The target is the CRISPR-associated endoribonuclease Cas2 from Spirochaetota.

Target sequence: MFISVVYDVVSTDSKKKISDVLKQFGLKKIMDTLYESYDFPVGKLGNLKKDISNELDMDDKLRIYQYPLESKFKVSYIEEKKWKRLSVEI

Starting binder sequence: DKLEEFIEESFEKLEEKIKGKKANEILKLFAEFISGVLIYAASYGKLFSKEEDKYFLEAAKLVKEALKKQ

Predicted starting complex, target first:
């Protein structure tokens, strides 16, 4: 599945930790706050979200854009360390 | 606002480019639209804007309609 991960993270330490998590999951750096994967394994998305939430602070924001490969466009986003979802049928 | 103008222009290009394309190409063009907007917004420090969300949802609707006409 194609995903994009974008984030707005305050501390330099959190920025490094998030970058390391995204690289560990095989996402490619497009720029400082944007990582992408064209072939992300669907079964690993839950683990990715868990590892992200462990490294973020309460003020940090992050979004995962999931491509509508199979009829849905999904956005997962984290606010105050709680995951939320928006999904649109295509 | 330069971000909104960029997004609007990118959306108009998407509308034009998907005409007469097959489903896999339409989905690829949608991908390129999202990625291009994210790159632009990130470079200006304006991620998570209402304009992004609005046009991402409108693009999803546009792609959905184009796929139905296959």
């Amino acid at each position: 599945m194609f995903i994009s991960v974008v984030y707005d993270v305050v501390s330099t330490d959190s920025k490094k930790k998030i970058s390391d998590v995204l690289k560990q999951f095989g996402l490619k750096k497009i720029m400082d706050t944007l990582y992408e994967s064209y072939d992300f394994p669907v079964g690993k998305l839950g683990n990715l979200k868990k590892d992200i939430s462990n490294e973020l602070d309460m003020d940090d924001k992050l979004r995962i854009y999931q491509y509508p490969l199979e009829s849905k466009f999904k956005v997962s986003y984290i606010e105050e360390k709680k995951w939320k979802r928006l999904s649109v049928e295509i | 606002d330069k971000l909104e103008e960029f997004i609007e222009e990118s959306f108009e290009k998407l509308e034009e480019k998907i005409k007469g394309k097959k489903a896999n190409e339409i989905l690829k063009l949608f991908a390129e639209f999202i990625s291009g907007v994210l790159i632009y917004a990130a470079s200006y420090g304006k991620l998570f804007s209402k304009e992004e969300d609005k046009y991402f949802l409108e693009a999803a609707k546009l792609v959905k309609e184009a796929l139905k006409k296959q």

Every structure here is modelled, and every outcome rests on a computed assessment of the interface rather than a measured affinity.

Trial 1 makes F48P/S49N/L57F, changing two residues in a binder loop and one in helix 3. The starting design has no reliable placement on Cas2, so the old residues have no known partners. The variant ranks better and becomes the working design. The backbone of P48 hydrogen-bonds to target R63, N49 grazes that arginine, and F57 rests on target F73, V75, L86 and V88. Proline may stiffen the loop while the phenyl ring covers a nonpolar stretch of strand, though their contributions cannot be separated.

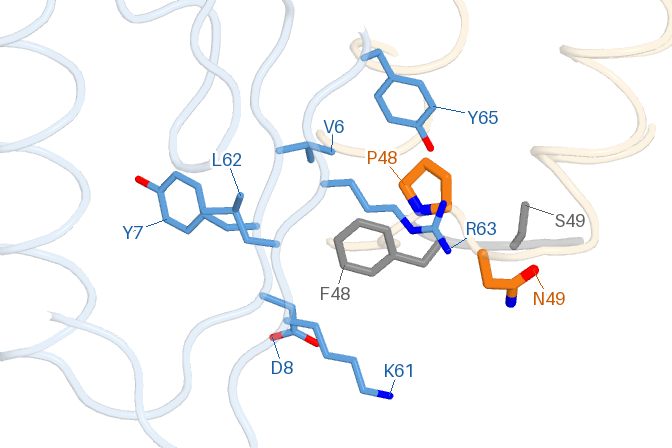
F48P and S49N near target K61, R63 and Y65, with old side chains in gray, new ones in orange and target residues in blue. Here and below, any dashes link polar atoms that lie close in one sampled model; only those that persist from model to model count as bonds in the text.

Trial 2 tests F30I/I39L/D53N. In binder helix 2, F30 lies against target P68, F73 and I90, and I39 against target I30 and L34. In helix 3, D53 forms a salt bridge with target R63 and a hydrogen bond with Y65. The variant greatly underperforms in silico and has no dependable binding mode. Removing an aromatic ring and neutralizing the arginine's partner are both plausible causes.

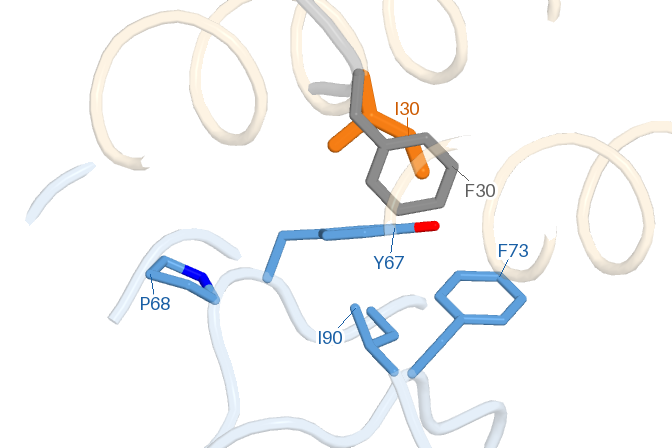
F30I beside target Y67, P68, F73 and I90.

Trial 3 pairs I39T with L47V. Binder I39 touches target I30 and L34, while the loop residue L47 nestles among target V6, Y7, D8 and K61. The pair is expected to reduce affinity. Both swaps trim nonpolar surface, but without a credible model of the complex, neither can be blamed individually.

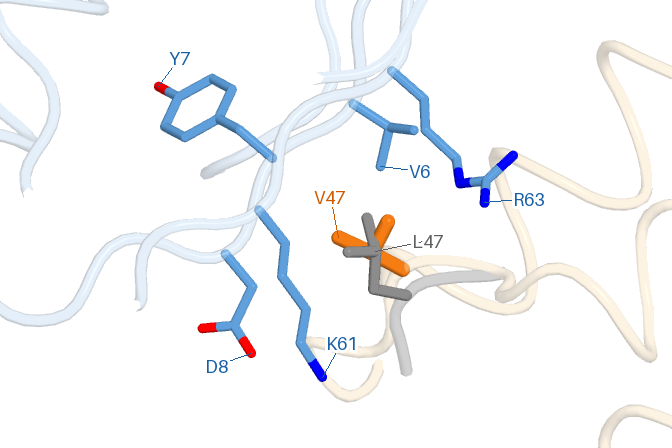
L47V among target V6, Y7, D8, K61 and R63.

Trial 4, L38Y/F57I, alters the helix 2 leucine that meets target L34 and Y65, along with the ring lying on target F73, V75, L86 and V88. The result ranks worse, and its placement is uncertain. Tyrosine may be too bulky for the leucine's space, and isoleucine probably covers less of the strands than phenylalanine does.

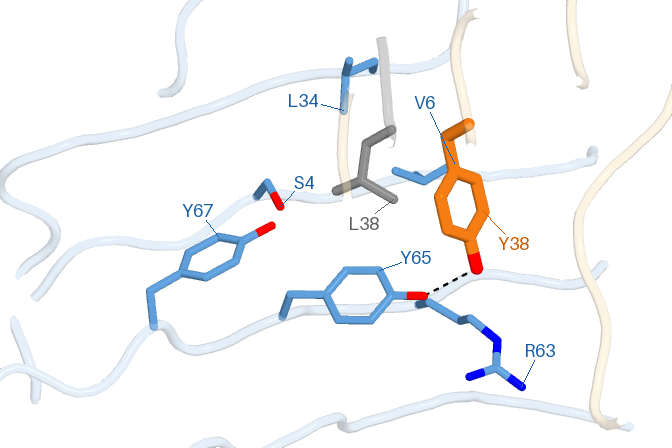
L38Y near target V6, L34, R63 and Y65.

Trial 5 combines F30P/A31L/F56L. Binder F30 contacts target P68, F73 and I90, A31 contacts target F2 and Y67, and F56 in helix 3 contacts target Y65 and F73. The combination is predicted to be severely damaging, leaving no trustworthy complex. Two rings facing target F73 disappear at once, and proline, which lacks a backbone amide hydrogen, may also distort helix 2.

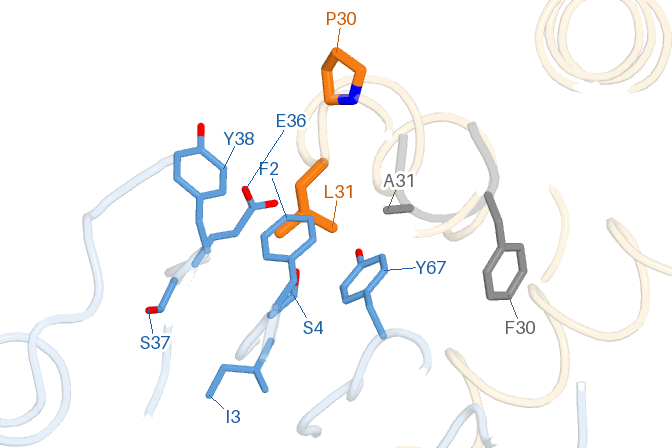
A31L and F30P, laid onto the earlier design's pose, near target F2, E36, Y38 and Y67.

In trial 6, A31R/D53G replaces the alanine beside target F2 and Y67 and the aspartate bonded to target R63 and Y65. The variant ranks far worse and cannot be placed with confidence. Glycine can form no salt bridge and tends to loosen a helix, while a long, charged arginine may fit poorly against the aromatic patch.

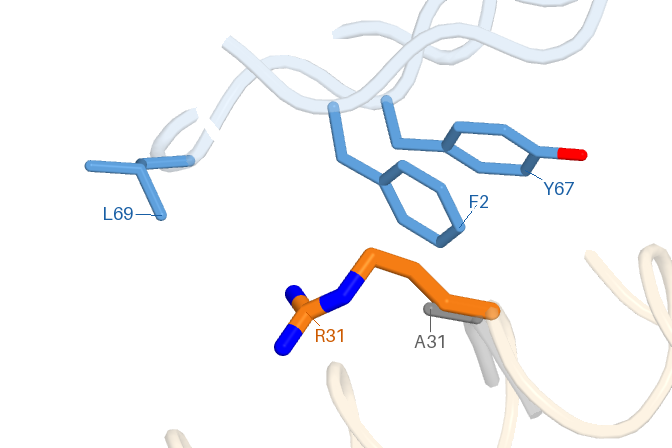
A31R beside target F2, Y67 and L69.

Trial 7 introduces L27F/L38F/K64G. Binder L27, in helix 2, touches target P68, L38 touches target L34 and Y65, and K64, in helix 3, leans on target I90. This design underperforms in silico, with no settled orientation. A ring at binder position 38 again accompanies a setback, suggesting crowding, although glycine also removes the side chain that reached target I90.

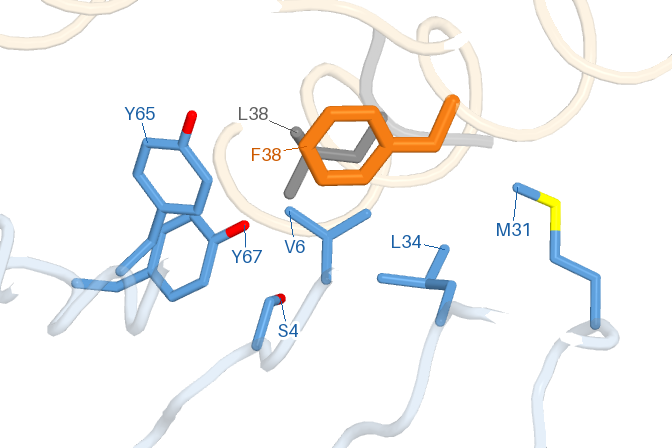
L38F near target V6, M31, L34 and Y65.

Trial 8 makes A31P/L38I/F56L, at binder positions facing target F2 and Y67, L34 and Y65, and Y65 and F73, respectively. These swaps are expected to reduce affinity, and the model offers no reliable contacts. Proline could disturb helix 2, isoleucine branches closer to the backbone than leucine, and position 56 loses its flat ring; any of these might matter.

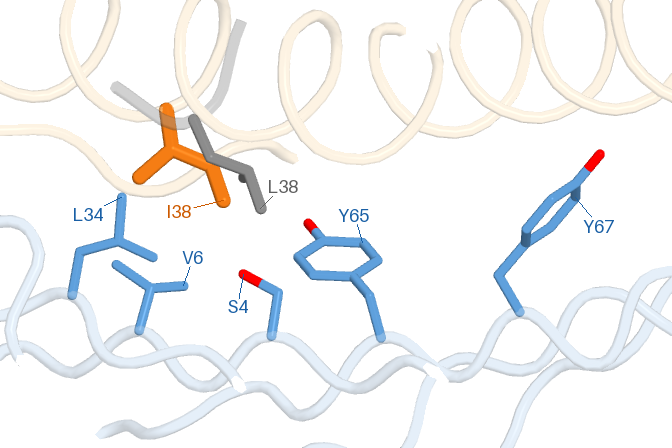
L38I near target V6, L34, Y65 and Y67.

Trial 9 tries A42G/F56R/L67F. Binder A42, in helix 2, sits on target M31, F56 lies against target Y65 and F73, and L67, in helix 3, only brushes target I90. A large loss of affinity is predicted, and the binder has no clear placement. Putting a charge between two target rings is a likely cost, as is losing the methyl group against the methionine.

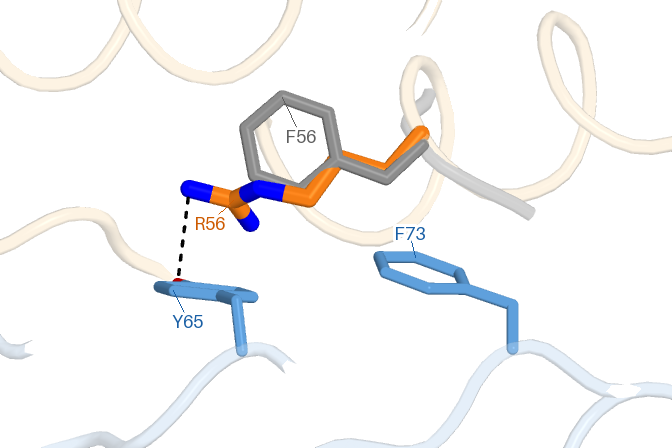
F56R beside target Y65 and F73.

Trial 10 is I34T/F56H/L67M. Binder I34, in helix 2, meets target Y67 and F73, next to the contacts of F56 with target Y65 and F73, while binder L67 skims target I90. The variant ranks far worse and yields no convincing complex. Threonine and histidine are smaller and more polar than the residues they replace, so both may suit this aromatic surface poorly.

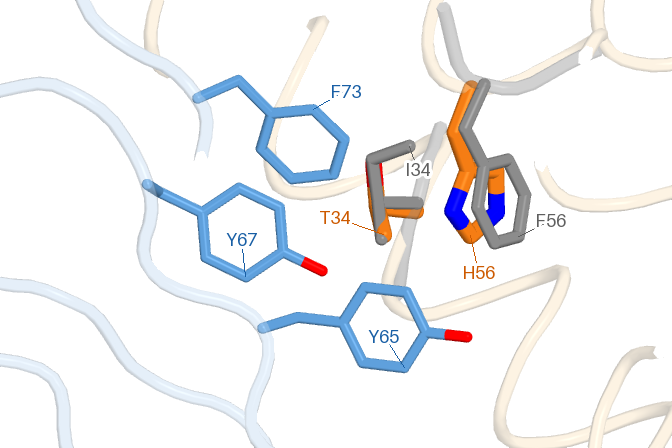
F56H and I34T facing target Y65, Y67 and F73.

Trial 11 changes helix 2 with F30T/I34M/I39V. Binder F30 and I34 share target F73, with F30 also reaching target P68 and I90 and I34 reaching Y67. Binder I39 meets target I30 and L34. The set is predicted to be damaging, and the binding mode is unresolved. Losing the ring at position 30 is one plausible cause, and flexible methionine may fit less snugly than isoleucine.

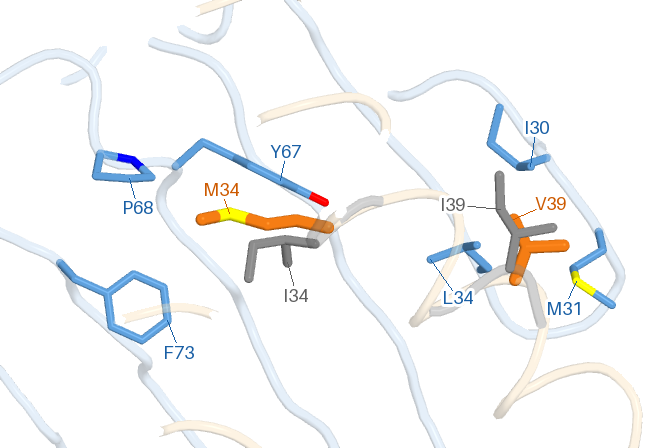
I39V and I34M with target I30, M31, L34, Y67 and F73.

Trial 12 brings together L27D/I39T/K50E. Binder L27 touches target P68, I39 touches target I30 and L34, and K50, in helix 3, has no lasting partner. The variant strongly outperforms in silico and becomes the working design, carrying all three swaps forward. D27 lies against target Y67 and hydrogen-bonds to it, T39 only grazes target I30, M31 and L34, and E50 makes no persistent contact.

Other binder residues in helix 2 change partners: A31 and I34 leave target Y67 and gain target Y38 and F2, respectively, and A42 adds target L34. The aspartate may pair with the tyrosine hydroxyl and help reseat the helix, but no swap is isolated. I39T also appears in the setback of trial 3, so its value may depend on the swaps around it.

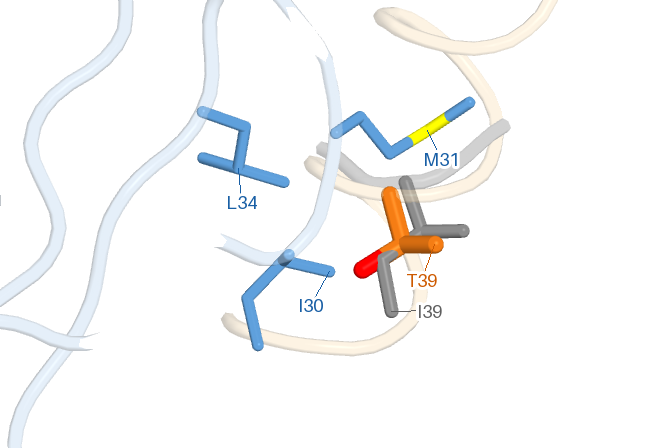
I39T beside target I30, M31 and L34.

Trial 13 applies A31I/K61E. Binder A31 now touches target F2 and Y38, while binder K61, in helix 3, has no regular contact. The pair is expected to enhance affinity, and both swaps enter the working design. I31 keeps the alanine's partners and also reaches target Y67, while E61 brushes target V88. A branched nonpolar side chain plausibly fills the space among the three rings better than a methyl group, though the charge reversal may contribute.

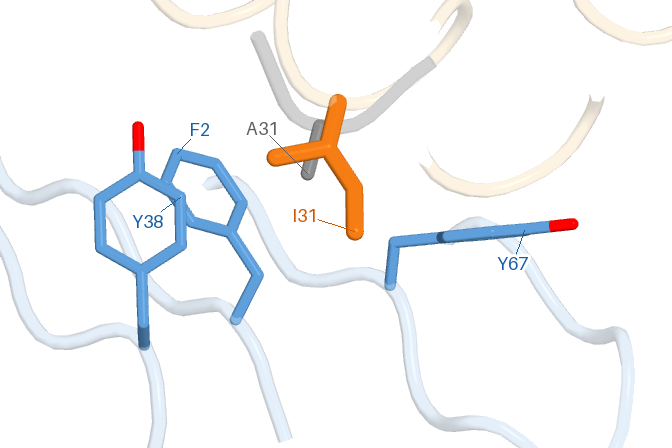
A31I among target F2, Y38 and Y67.

Trial 14 tests A42Y/P48R/D53F. Binder A42 rests on target M31 and L34, the P48 backbone bonds to target R63, and D53 engages both R63 and Y65. The variant ranks far worse, with no reliable placement. It removes the salt bridge, brings a positive charge near the target arginine, and puts a large ring where alanine fits, all plausible liabilities.

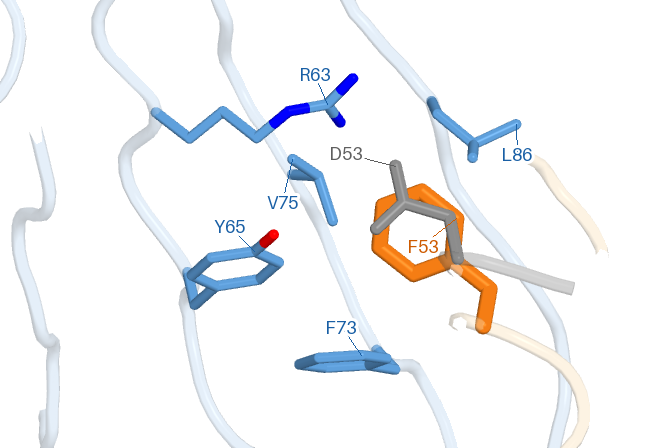
D53F near target R63, Y65, F73, V75 and L86.

Trial 15 makes A42G/N49W/F57L. Binder A42 contacts target M31 and L34, N49 grazes target R63, and F57 now spans target F73, L86, S87 and V88. The swaps are predicted to be highly damaging. G42 scarcely reaches target M31, W49 still only grazes R63, and L57 retains just F73 and V88.

Elsewhere, binder S43 loses target M31, L47 loses target D8 and K61, and E50 approaches the like-charged target E79. New contacts from binder A60 to target V88 and binder K64 to target E89 evidently do not compensate. Thinner packing on both helices is a reasonable explanation.

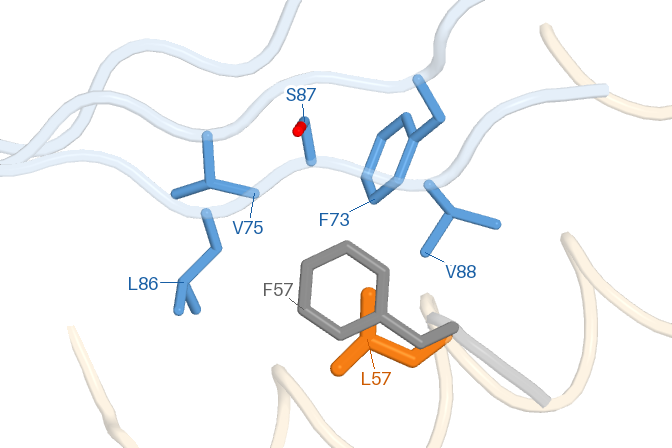
F57L against target F73, V75, L86, S87 and V88.

Trial 16 is L47V/N49Y/E61L. Binder L47 sits among target V6, Y7, D8, K61 and R63, while N49 and E61 lightly touch target R63 and V88, respectively. The design underperforms in silico by a wide margin. V47 loses target K61, Y49 takes up contact with that lysine, and L61 still only brushes target V88. These modest contact changes do not explain so large a drop.

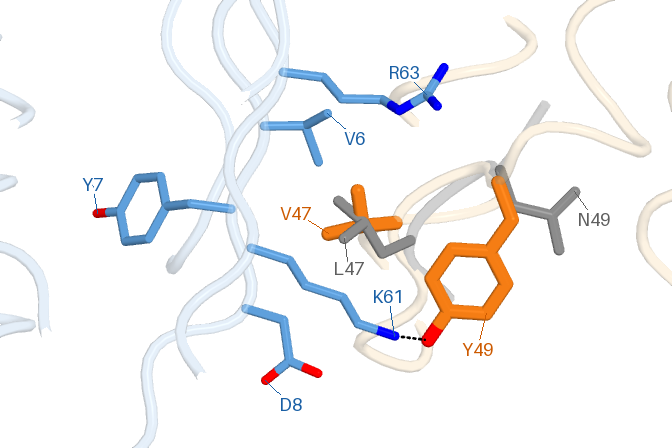
L47V and N49Y near target V6, Y7, D8, K61 and R63.

Trial 17 pairs Y40F with L47V. Binder Y40, in helix 2, has no consistent partner, and L47 occupies its site among target V6, Y7, D8, K61 and R63. The pair is predicted to be tolerated, ranking about level, and the working design stays unchanged. F40 likewise makes no steady contact, V47 loses only target K61, binder F57 adds target V75, and binder E50 nears target E79. Valine thus seems adequate here, which points to N49Y, E61L or their combination as the likelier trouble in trial 16.

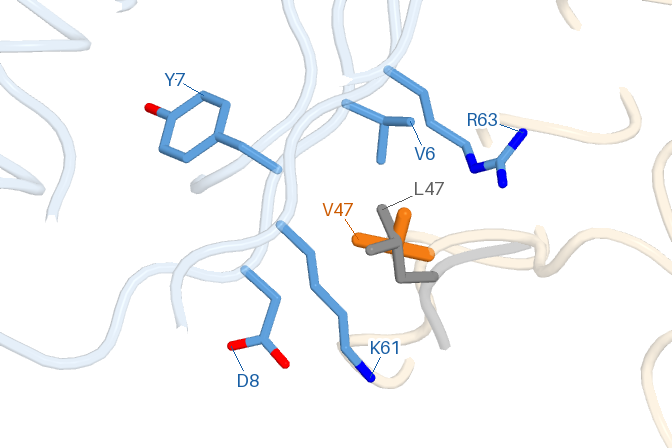
L47V beside target V6, Y7, D8, K61 and R63.

Trial 18 introduces I31Y/K64L. Binder I31 touches target F2, Y38 and Y67, and K64 leans on target I90. The pair is expected to reduce affinity sharply. Y31 keeps target F2 and Y67 but loses Y38, while L64 still meets I90. Binder F30 loses target I90, A42 loses target L34 and S43 loses target M31, although T39 gains M31 and F57 gains target V75. Losses along helix 2 suggest that the bulky tyrosine displaces it, but K64L may share the responsibility.

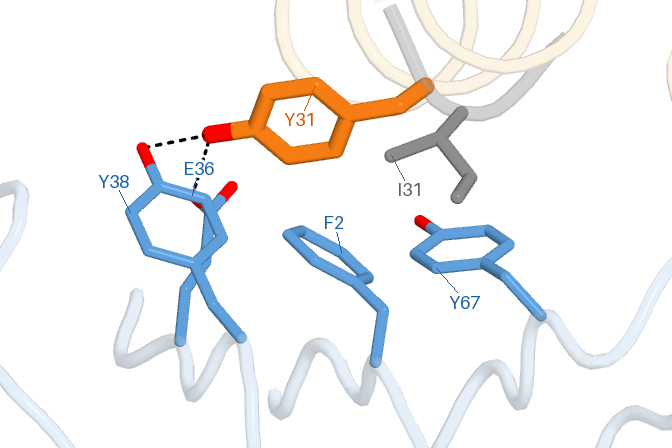
I31Y among target F2, E36, Y38 and Y67.

The best design overall comes from trial 13 and carries L27D/A31I/I39T/F48P/S49N/K50E/L57F/K61E. It ranks far better than the start and has a confidently predicted interface.

Final binder sequence: DKLEEFIEESFEKLEEKIKGKKANEIDKLFIEFISGVLTYAASYGKLPNEEEDKYFFEAAELVKEALKKQ

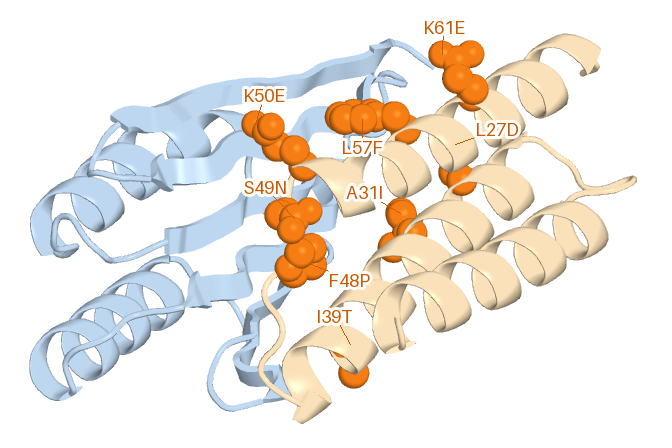
The final complex, with the target in pale blue, the binder in pale orange and side chains that differ from the start as orange spheres.

The predictions favor a binder that covers the nonpolar face of the Cas2 strands with two helices and a loop, although the evidence for each position comes from combined swaps. Target F73 is the hub, contacted by binder F30, I34, F56, F57 and A60. Phenylalanine is favored at positions 30, 56 and 57, and a branched nonpolar side chain at 34. Isoleucine at binder position 31 suits target F2, Y38 and Y67, leucine at 38 suits target Y65, and alanine at 42 suits target M31 and L34. In the loop, leucine or possibly valine at 47 fits against target V6, Y7 and D8, while binder A60, V63 and K64 cover target I90.

The favored polar contacts are few and specific: binder D53 with target R63 and Y65, the P48 backbone with target R63, D27 with target Y67, and S35 with target E36. The predictions argue against losing the charge at binder position 53, shrinking the phenylalanines or making those positions polar, placing rings at 31, 38, 42 or 49, and introducing proline or glycine at helical contact positions.